# Substitutions in a nanobody designed against a molybdopterin synthase subunit

The target is the molybdopterin synthase sulfur carrier subunit from Gammaproteobacteria.

Target sequence: MVQLQFFASIREALGVGDEQLELPEDVRTVMELRYWLQQRSANWDQALSGTNILTAINHELVQGDANITDGDEIAWFPPVTGG

Starting nanobody, numbered sequentially along the chain: QVQLVESGGGLVQAGGSLRLSCAVSGRTDSINGVGWFRQAPGKEREFVATILYSDDFTLYADSVKGRFTISRDTAKNMVFLQMNSLKIEDTALYYCAVDEGDDGGPAVEAEAYNYWGQGTQVTVSS

All structures and binding effects described here are computed predictions rather than measurements.

## Round 1: F57Y and D103L

In the binder's CDR2, Phe57 rests against target Gln5, Phe7 and His59, while Asp103 in CDR3 meets target Ala8 and Thr81. With F57Y and D103L applied, predicted binding is enhanced, and this variant becomes the incumbent, the design to be edited next. Tyr57 keeps the same partners. Leu103 lies against target Ala8 and Ser9, and its backbone hydrogen-bonds to target Arg11. Leucine may suit this surface better than a charge does, although either substitution could be responsible.

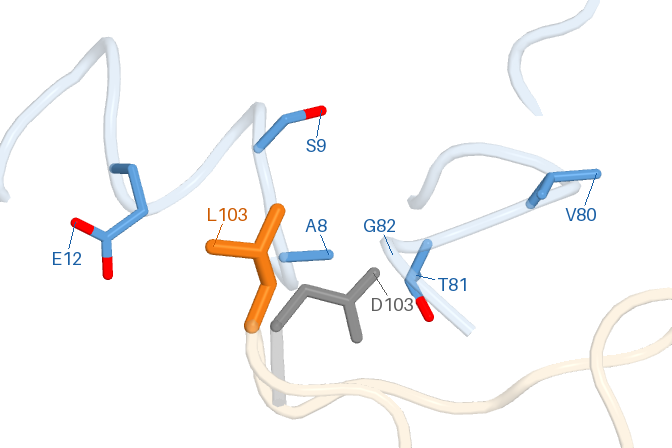
D103L near target Ala8, Ser9, Glu12 and Thr81, with the old side chain gray, the new one orange and target residues blue. Throughout, dashed lines are the polar contacts of just the one model drawn; only those that persist from model to model count as bonds in the text.

## Round 2: G104I

Binder Gly104, in CDR3, makes backbone hydrogen bonds to target Ala8 and Arg11. G104I is predicted to be favorable for binding and is carried forward. Ile104 retains the Ala8 bond and lays its side chain against target Phe7 and Arg11, while binder Val108 gains a backbone bond to target Pro79. Replacing flexible glycine with a branched hydrocarbon plausibly buries more surface and steadies the loop.

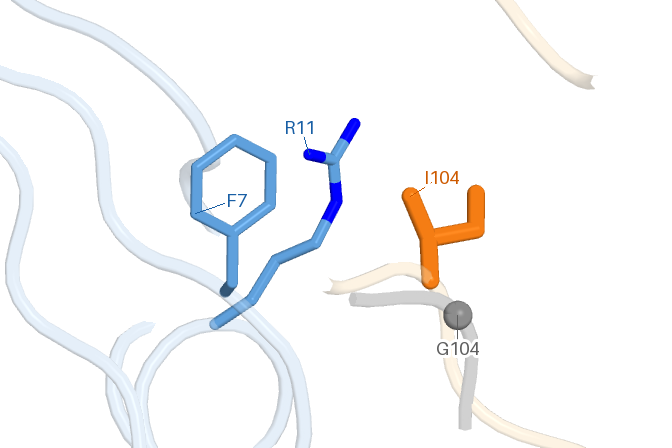
G104I beside target Phe7 and Arg11.

## Round 3: Y57F and I104L

Binder Tyr57 covers target Gln5, Phe7 and His59, and binder Ile104 touches target Phe7, Ala8 and Arg11. When Y57F and I104L enter the binder, predicted affinity falls, so the incumbent stays. Both replacements keep the same partners, leaving the decline unexplained by contacts. The lost hydroxyl or the altered branching may matter.

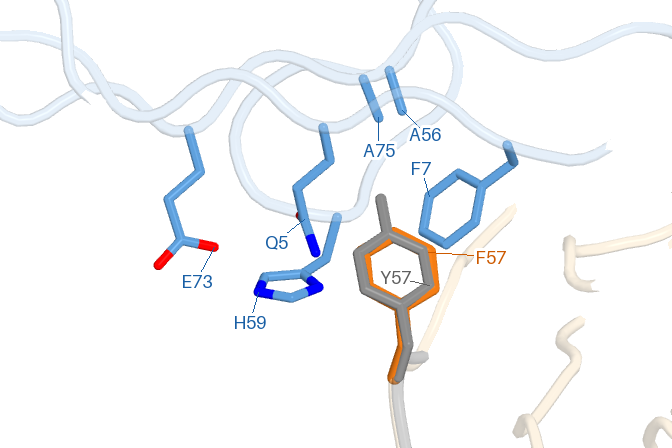
Y57F among target Gln5, Phe7, His59 and Glu73.

## Round 4: Y57R

The ring of binder Tyr57 lies across target Gln5, Phe7 and His59. Y57R is likely a major setback. The variant cannot be placed reliably on the target, so no new contacts can be assigned. A flexible, charged side chain is presumably a poor substitute for a flat ring against aromatic neighbors.

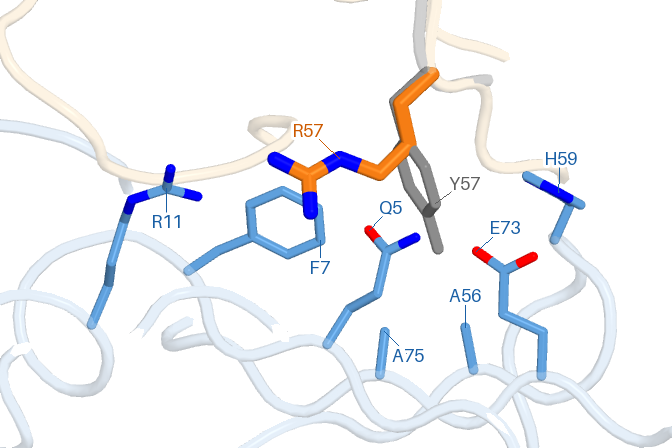
Y57R laid onto the incumbent's pose, near target Gln5, Phe7 and His59.

## Round 5: D99G and L103D

The binder's CDR3 is changed by D99G and L103D. Asp99 hydrogen-bonds to target Thr81, and Leu103 contacts target Ala8, Ser9 and Glu12. What follows for predicted binding is severe impairment. Neither replacement holds a stable contact, and binder Val108 loses its grip on target Pro79. Glycine cannot supply the side-chain hydrogen bond, and aspartate may be repelled by target Glu12.

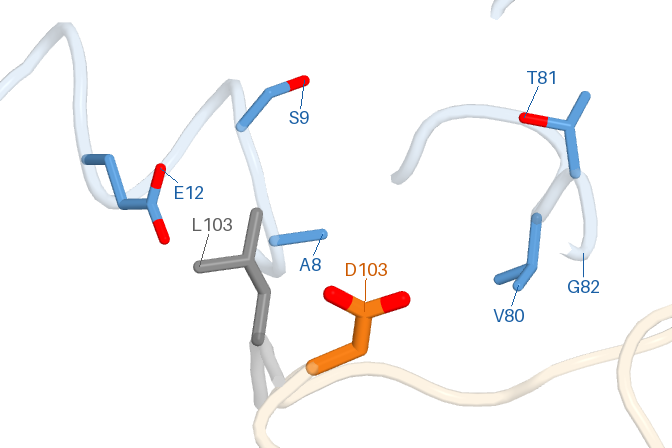
L103D near target Ala8, Ser9 and Glu12.

## Round 6: L59V

Binder Leu59, in CDR2, sits against target Glu60, Leu61 and Phe77. With L59V applied, binding is presumably maintained, and the incumbent is kept. Val59 gives up Glu60 but preserves the hydrophobic partners, and binder Thr58 adds a hydrogen bond to target His59. A smaller nonpolar side chain appears sufficient here.

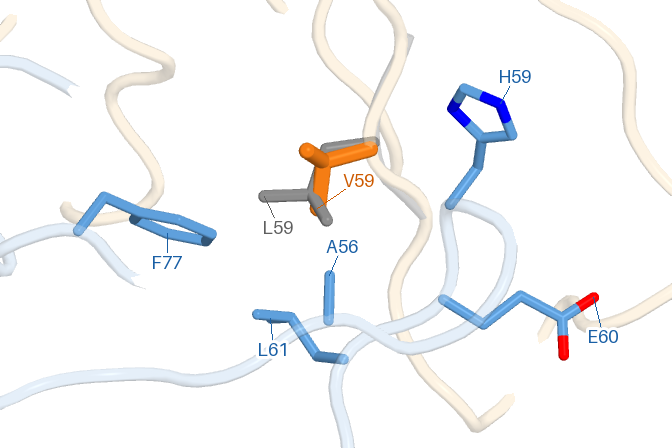
L59V near target Glu60, Leu61 and Phe77.

## Round 7: N32H and E109S

Binder Asn32, in CDR1, only grazes target Thr81, whereas binder Glu109, in CDR3, leans on target Pro79 and Val80. N32H with E109S is computed to be unfavorable for binding. His32 finds no lasting partner, and Ser109 only brushes Pro79 and Val80. Serine may be too small to cover these nonpolar residues, though its effect is not isolated.

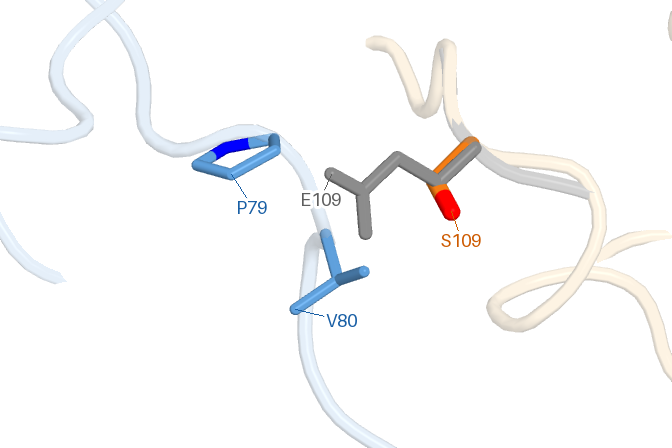
E109S beside target Pro79 and Val80.

## Round 8: L59N

Binder Leu59 meets target Glu60 and the hydrophobic pair Leu61 and Phe77. When L59N is introduced, predicted affinity falls sharply. The nanobody adopts a different pose, with Asn59 only skimming target Gly15 and Val16. Because valine is tolerated, the likely problem is burying a polar amide against hydrophobic side chains.

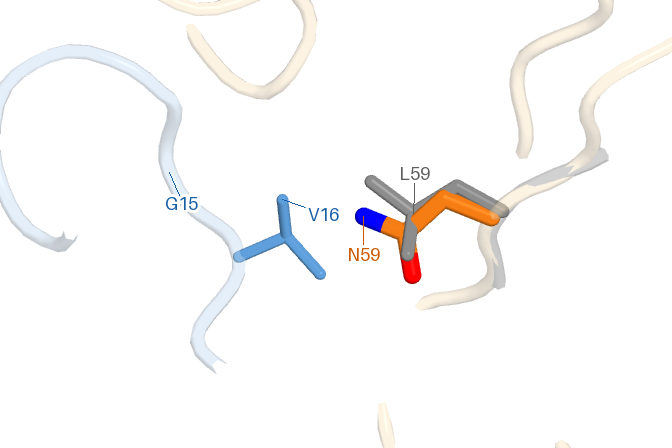
L59N near target Gly15 and Val16, with the old binder laid onto the new pose.

## Round 9: Y57T and L59P

Binder Tyr57 and Leu59 together span target Gln5, Phe7, His59, Glu60, Leu61 and Phe77. Y57T with L59P is likely a serious setback. No dependable binding arrangement emerges. Threonine removes the ring and proline constrains the backbone, so either could undermine CDR2.

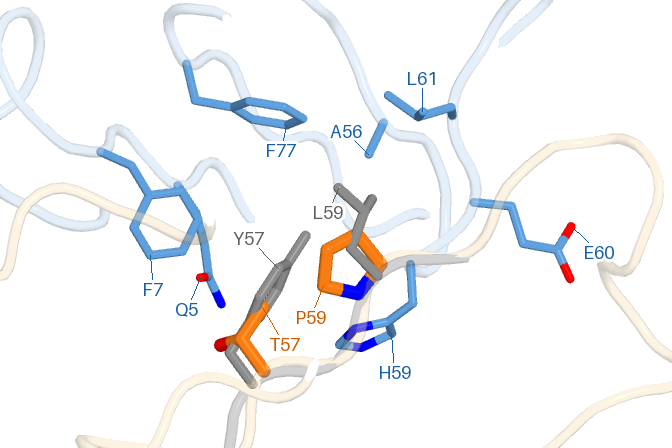
Y57T and L59P laid onto the incumbent's pose, near target Phe7, His59, Leu61 and Phe77.

## Round 10: L59P and I104A

The binder is changed by L59P and I104A, at residues that touch target Glu60, Leu61 and Phe77, and target Phe7, Ala8 and Arg11, respectively. The predicted consequence is impaired binding. Pro59 makes only glancing contact with target His59 and Phe77, and Ala104 keeps just the backbone bond to Ala8. Both losses of packing may contribute. The milder decline suggests that proline alone does not explain round 9.

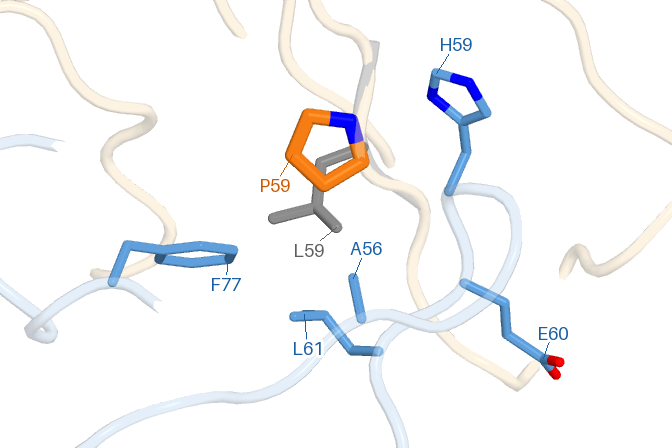
L59P near target His59, Leu61 and Phe77.

## Round 11: P106I and A107S

In the binder's CDR3, Pro106 nestles against target Phe7 and Phe77, and Ala107 lightly touches target Pro79 and Thr81. With P106I and A107S applied, binding is presumably much reduced. Ile106 still meets both rings and Ser107 gains hydrogen bonds to Thr81, although binder Ile104 leaves target Phe7. These contacts hardly explain so large a decline. Losing proline's rigidity may be costly.

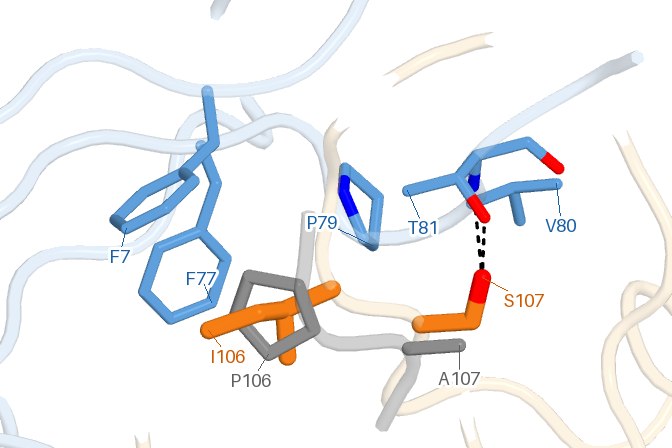
P106I and A107S near target Phe7, Phe77, Pro79 and Thr81.

## Round 12: L59V and E109P

Binder Leu59 contacts target Glu60, Leu61 and Phe77, and binder Glu109 contacts target Pro79 and Val80. L59V with E109P is predicted to be favorable for binding, and the variant becomes the incumbent. Val59 behaves as in round 6, Pro109 keeps both partners, and binder Ile104 loses contact with target Phe7. Since L59V alone is neutral, the gain probably comes from E109P, perhaps aided by valine. Proline may stiffen the loop while offering a nonpolar face to the target.

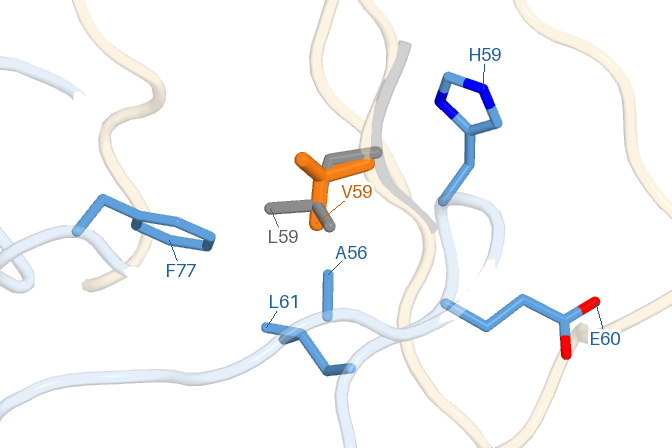
L59V beside target His59, Leu61 and Phe77.

## Round 13: G101S and P109A

In the binder's CDR3, Gly101 sits at the fringe of target Thr81, and Pro109 covers target Pro79 and Val80. When G101S and P109A are introduced, predicted affinity falls steeply. Ser101 hydrogen-bonds to Thr81, and Ala109 trades its packing for a backbone bond to Pro79. The new bonds seemingly cannot offset the loss of proline's ring, glycine's conformational freedom, or both.

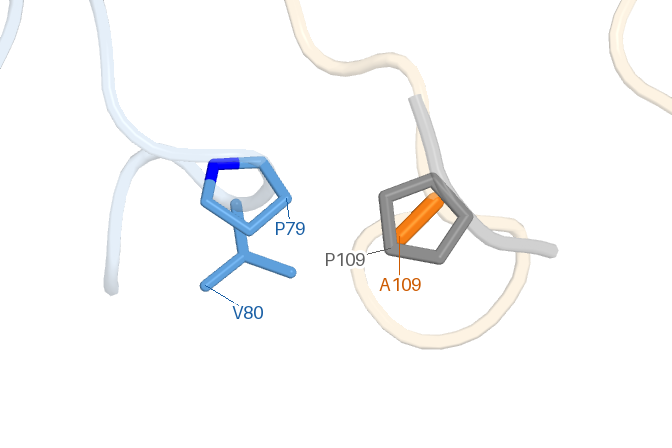
P109A beside target Pro79 and Val80.

## Round 14: Y57R and G101K

Binder Tyr57 rests on target Gln5, Phe7 and His59, and binder Gly101 lies close to target Thr81. Y57R with G101K is likely a major setback. The complex cannot be modelled with confidence. Y57R alone has this effect in round 4, so little can be inferred about lysine.

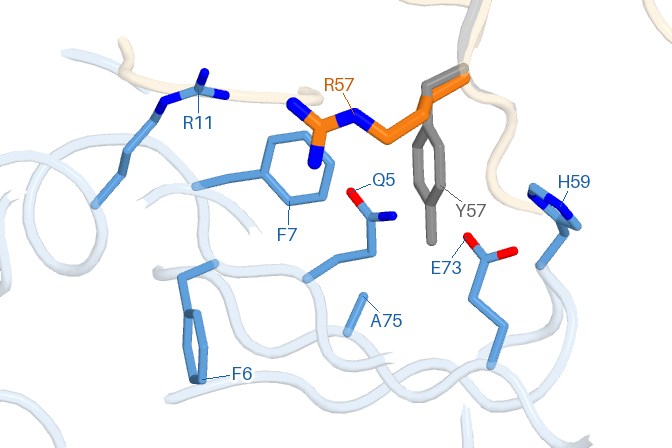
Y57R laid onto the incumbent's pose, near target Phe7, Arg11 and His59.

## Round 15: D99E and L103I

The binder is changed by D99E and L103I. Asp99 hydrogen-bonds to target Thr81, as does the backbone of Leu103, whose side chain meets target Ala8, Ser9 and Glu12. Marked impairment of binding is predicted to follow. Glu99 preserves its hydrogen bond, but Ile103 has no persistent partner. Branching closer to the backbone may fit poorly here, although the longer acid could also displace the loop.

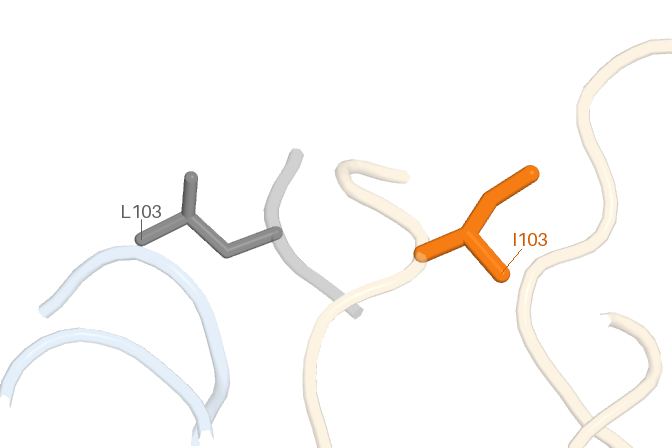
L103I, with the old binder laid onto the new pose and no target residue close enough to draw.

## Round 16: Y57R

In the incumbent carrying Val59 and Pro109, binder Tyr57 still contacts target Gln5, Phe7 and His59. With Y57R applied, binding is presumably greatly reduced. Again no trustworthy pose is found, suggesting that the revised interface still depends on the aromatic ring.

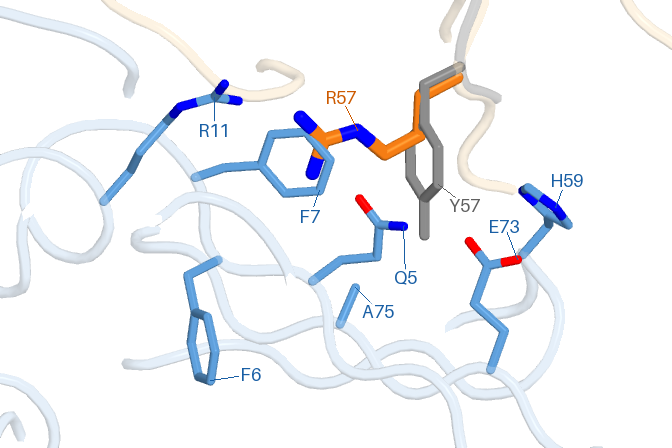
Y57R laid onto the incumbent's pose, among target Gln5, Phe7, His59 and Glu73.

## Round 17: L103D and I104G

Binder Leu103 engages target Ala8, Ser9, Glu12 and Thr81, while binder Ile104 makes a backbone bond to Ala8. L103D with I104G, restoring both starting residues, is computed to be strongly unfavorable for binding. Asp103 retains only Ala8, Gly104 just brushes target Phe7, and binder Val108 loses its bond to target Pro79. The two hydrophobic residues together appear to help seat the wider loop.

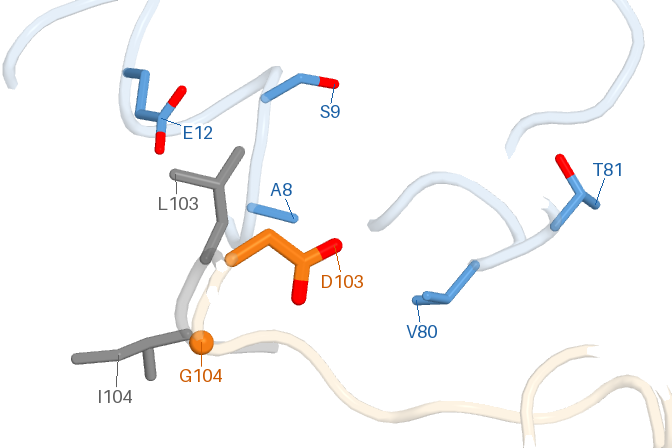
L103D and I104G near target Ala8, Ser9, Glu12 and Thr81.

## Round 18: G101Y and I104L

Binder Gly101 has marginal contact with target Thr81, and the backbone of binder Ile104 bonds to target Ala8. When G101Y and I104L are introduced, predicted affinity drops heavily, and the incumbent stays. The variant has no well-defined pose. Leu104 is compatible with the interface in round 3, so suspicion falls on tyrosine, which may crowd the target's C-terminal tail.

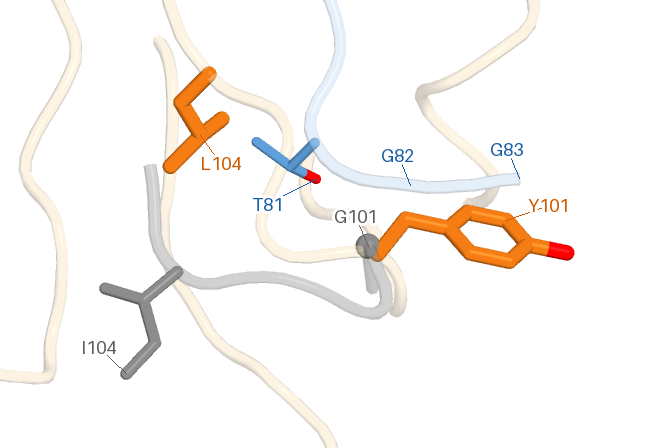
G101Y and I104L laid onto the incumbent's pose, with target Thr81, Gly82 and Gly83.

## The resulting design and the target's preferences

The best design, from round 12, carries F57Y, L59V, D103L, G104I and E109P. Its predicted binding far exceeds that of the starting nanobody, and its interface is modelled with confidence.

Final sequence: QVQLVESGGGLVQAGGSLRLSCAVSGRTDSINGVGWFRQAPGKEREFVATILYSDDYTVYADSVKGRFTISRDTAKNMVFLQMNSLKIEDTALYYCAVDEGDLIGPAVPAEAYNYWGQGTQVTVSS

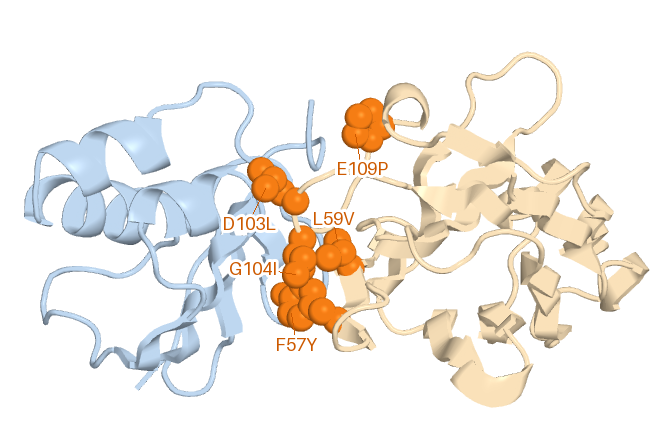
The final complex, with the target pale blue, the binder pale orange and side chains that differ from the start as orange spheres.

In CDR2, the predictions favor an aromatic ring at binder position 57, against target Gln5, Phe7 and His59, and leucine or valine at binder position 59, against target Leu61 and Phe77. The backbone of binder Tyr60 holds this region through hydrogen bonds to target His59 and Leu61.

In CDR3, they favor leucine at 103, beside target Ala8, Ser9 and Glu12, and isoleucine at 104, whose benefit may lie partly in shaping the loop. The best design has prolines at binder positions 106, against target Phe7 and Phe77, and 109, against target Pro79 and Val80. It also keeps binder Asp99 bonded to target Thr81, with glycine nearby at 101.

The clearest substitutions to avoid in the binder are arginine at 57 and asparagine at 59. Evidence from paired substitutions also argues against aspartate or isoleucine at 103, bulk at 101 and replacing either proline. Overall, the predictions favor well-fitted nonpolar side chains supported by backbone hydrogen bonds, and extra polar contacts with target Thr81 do not appear to compensate for disturbing that fit.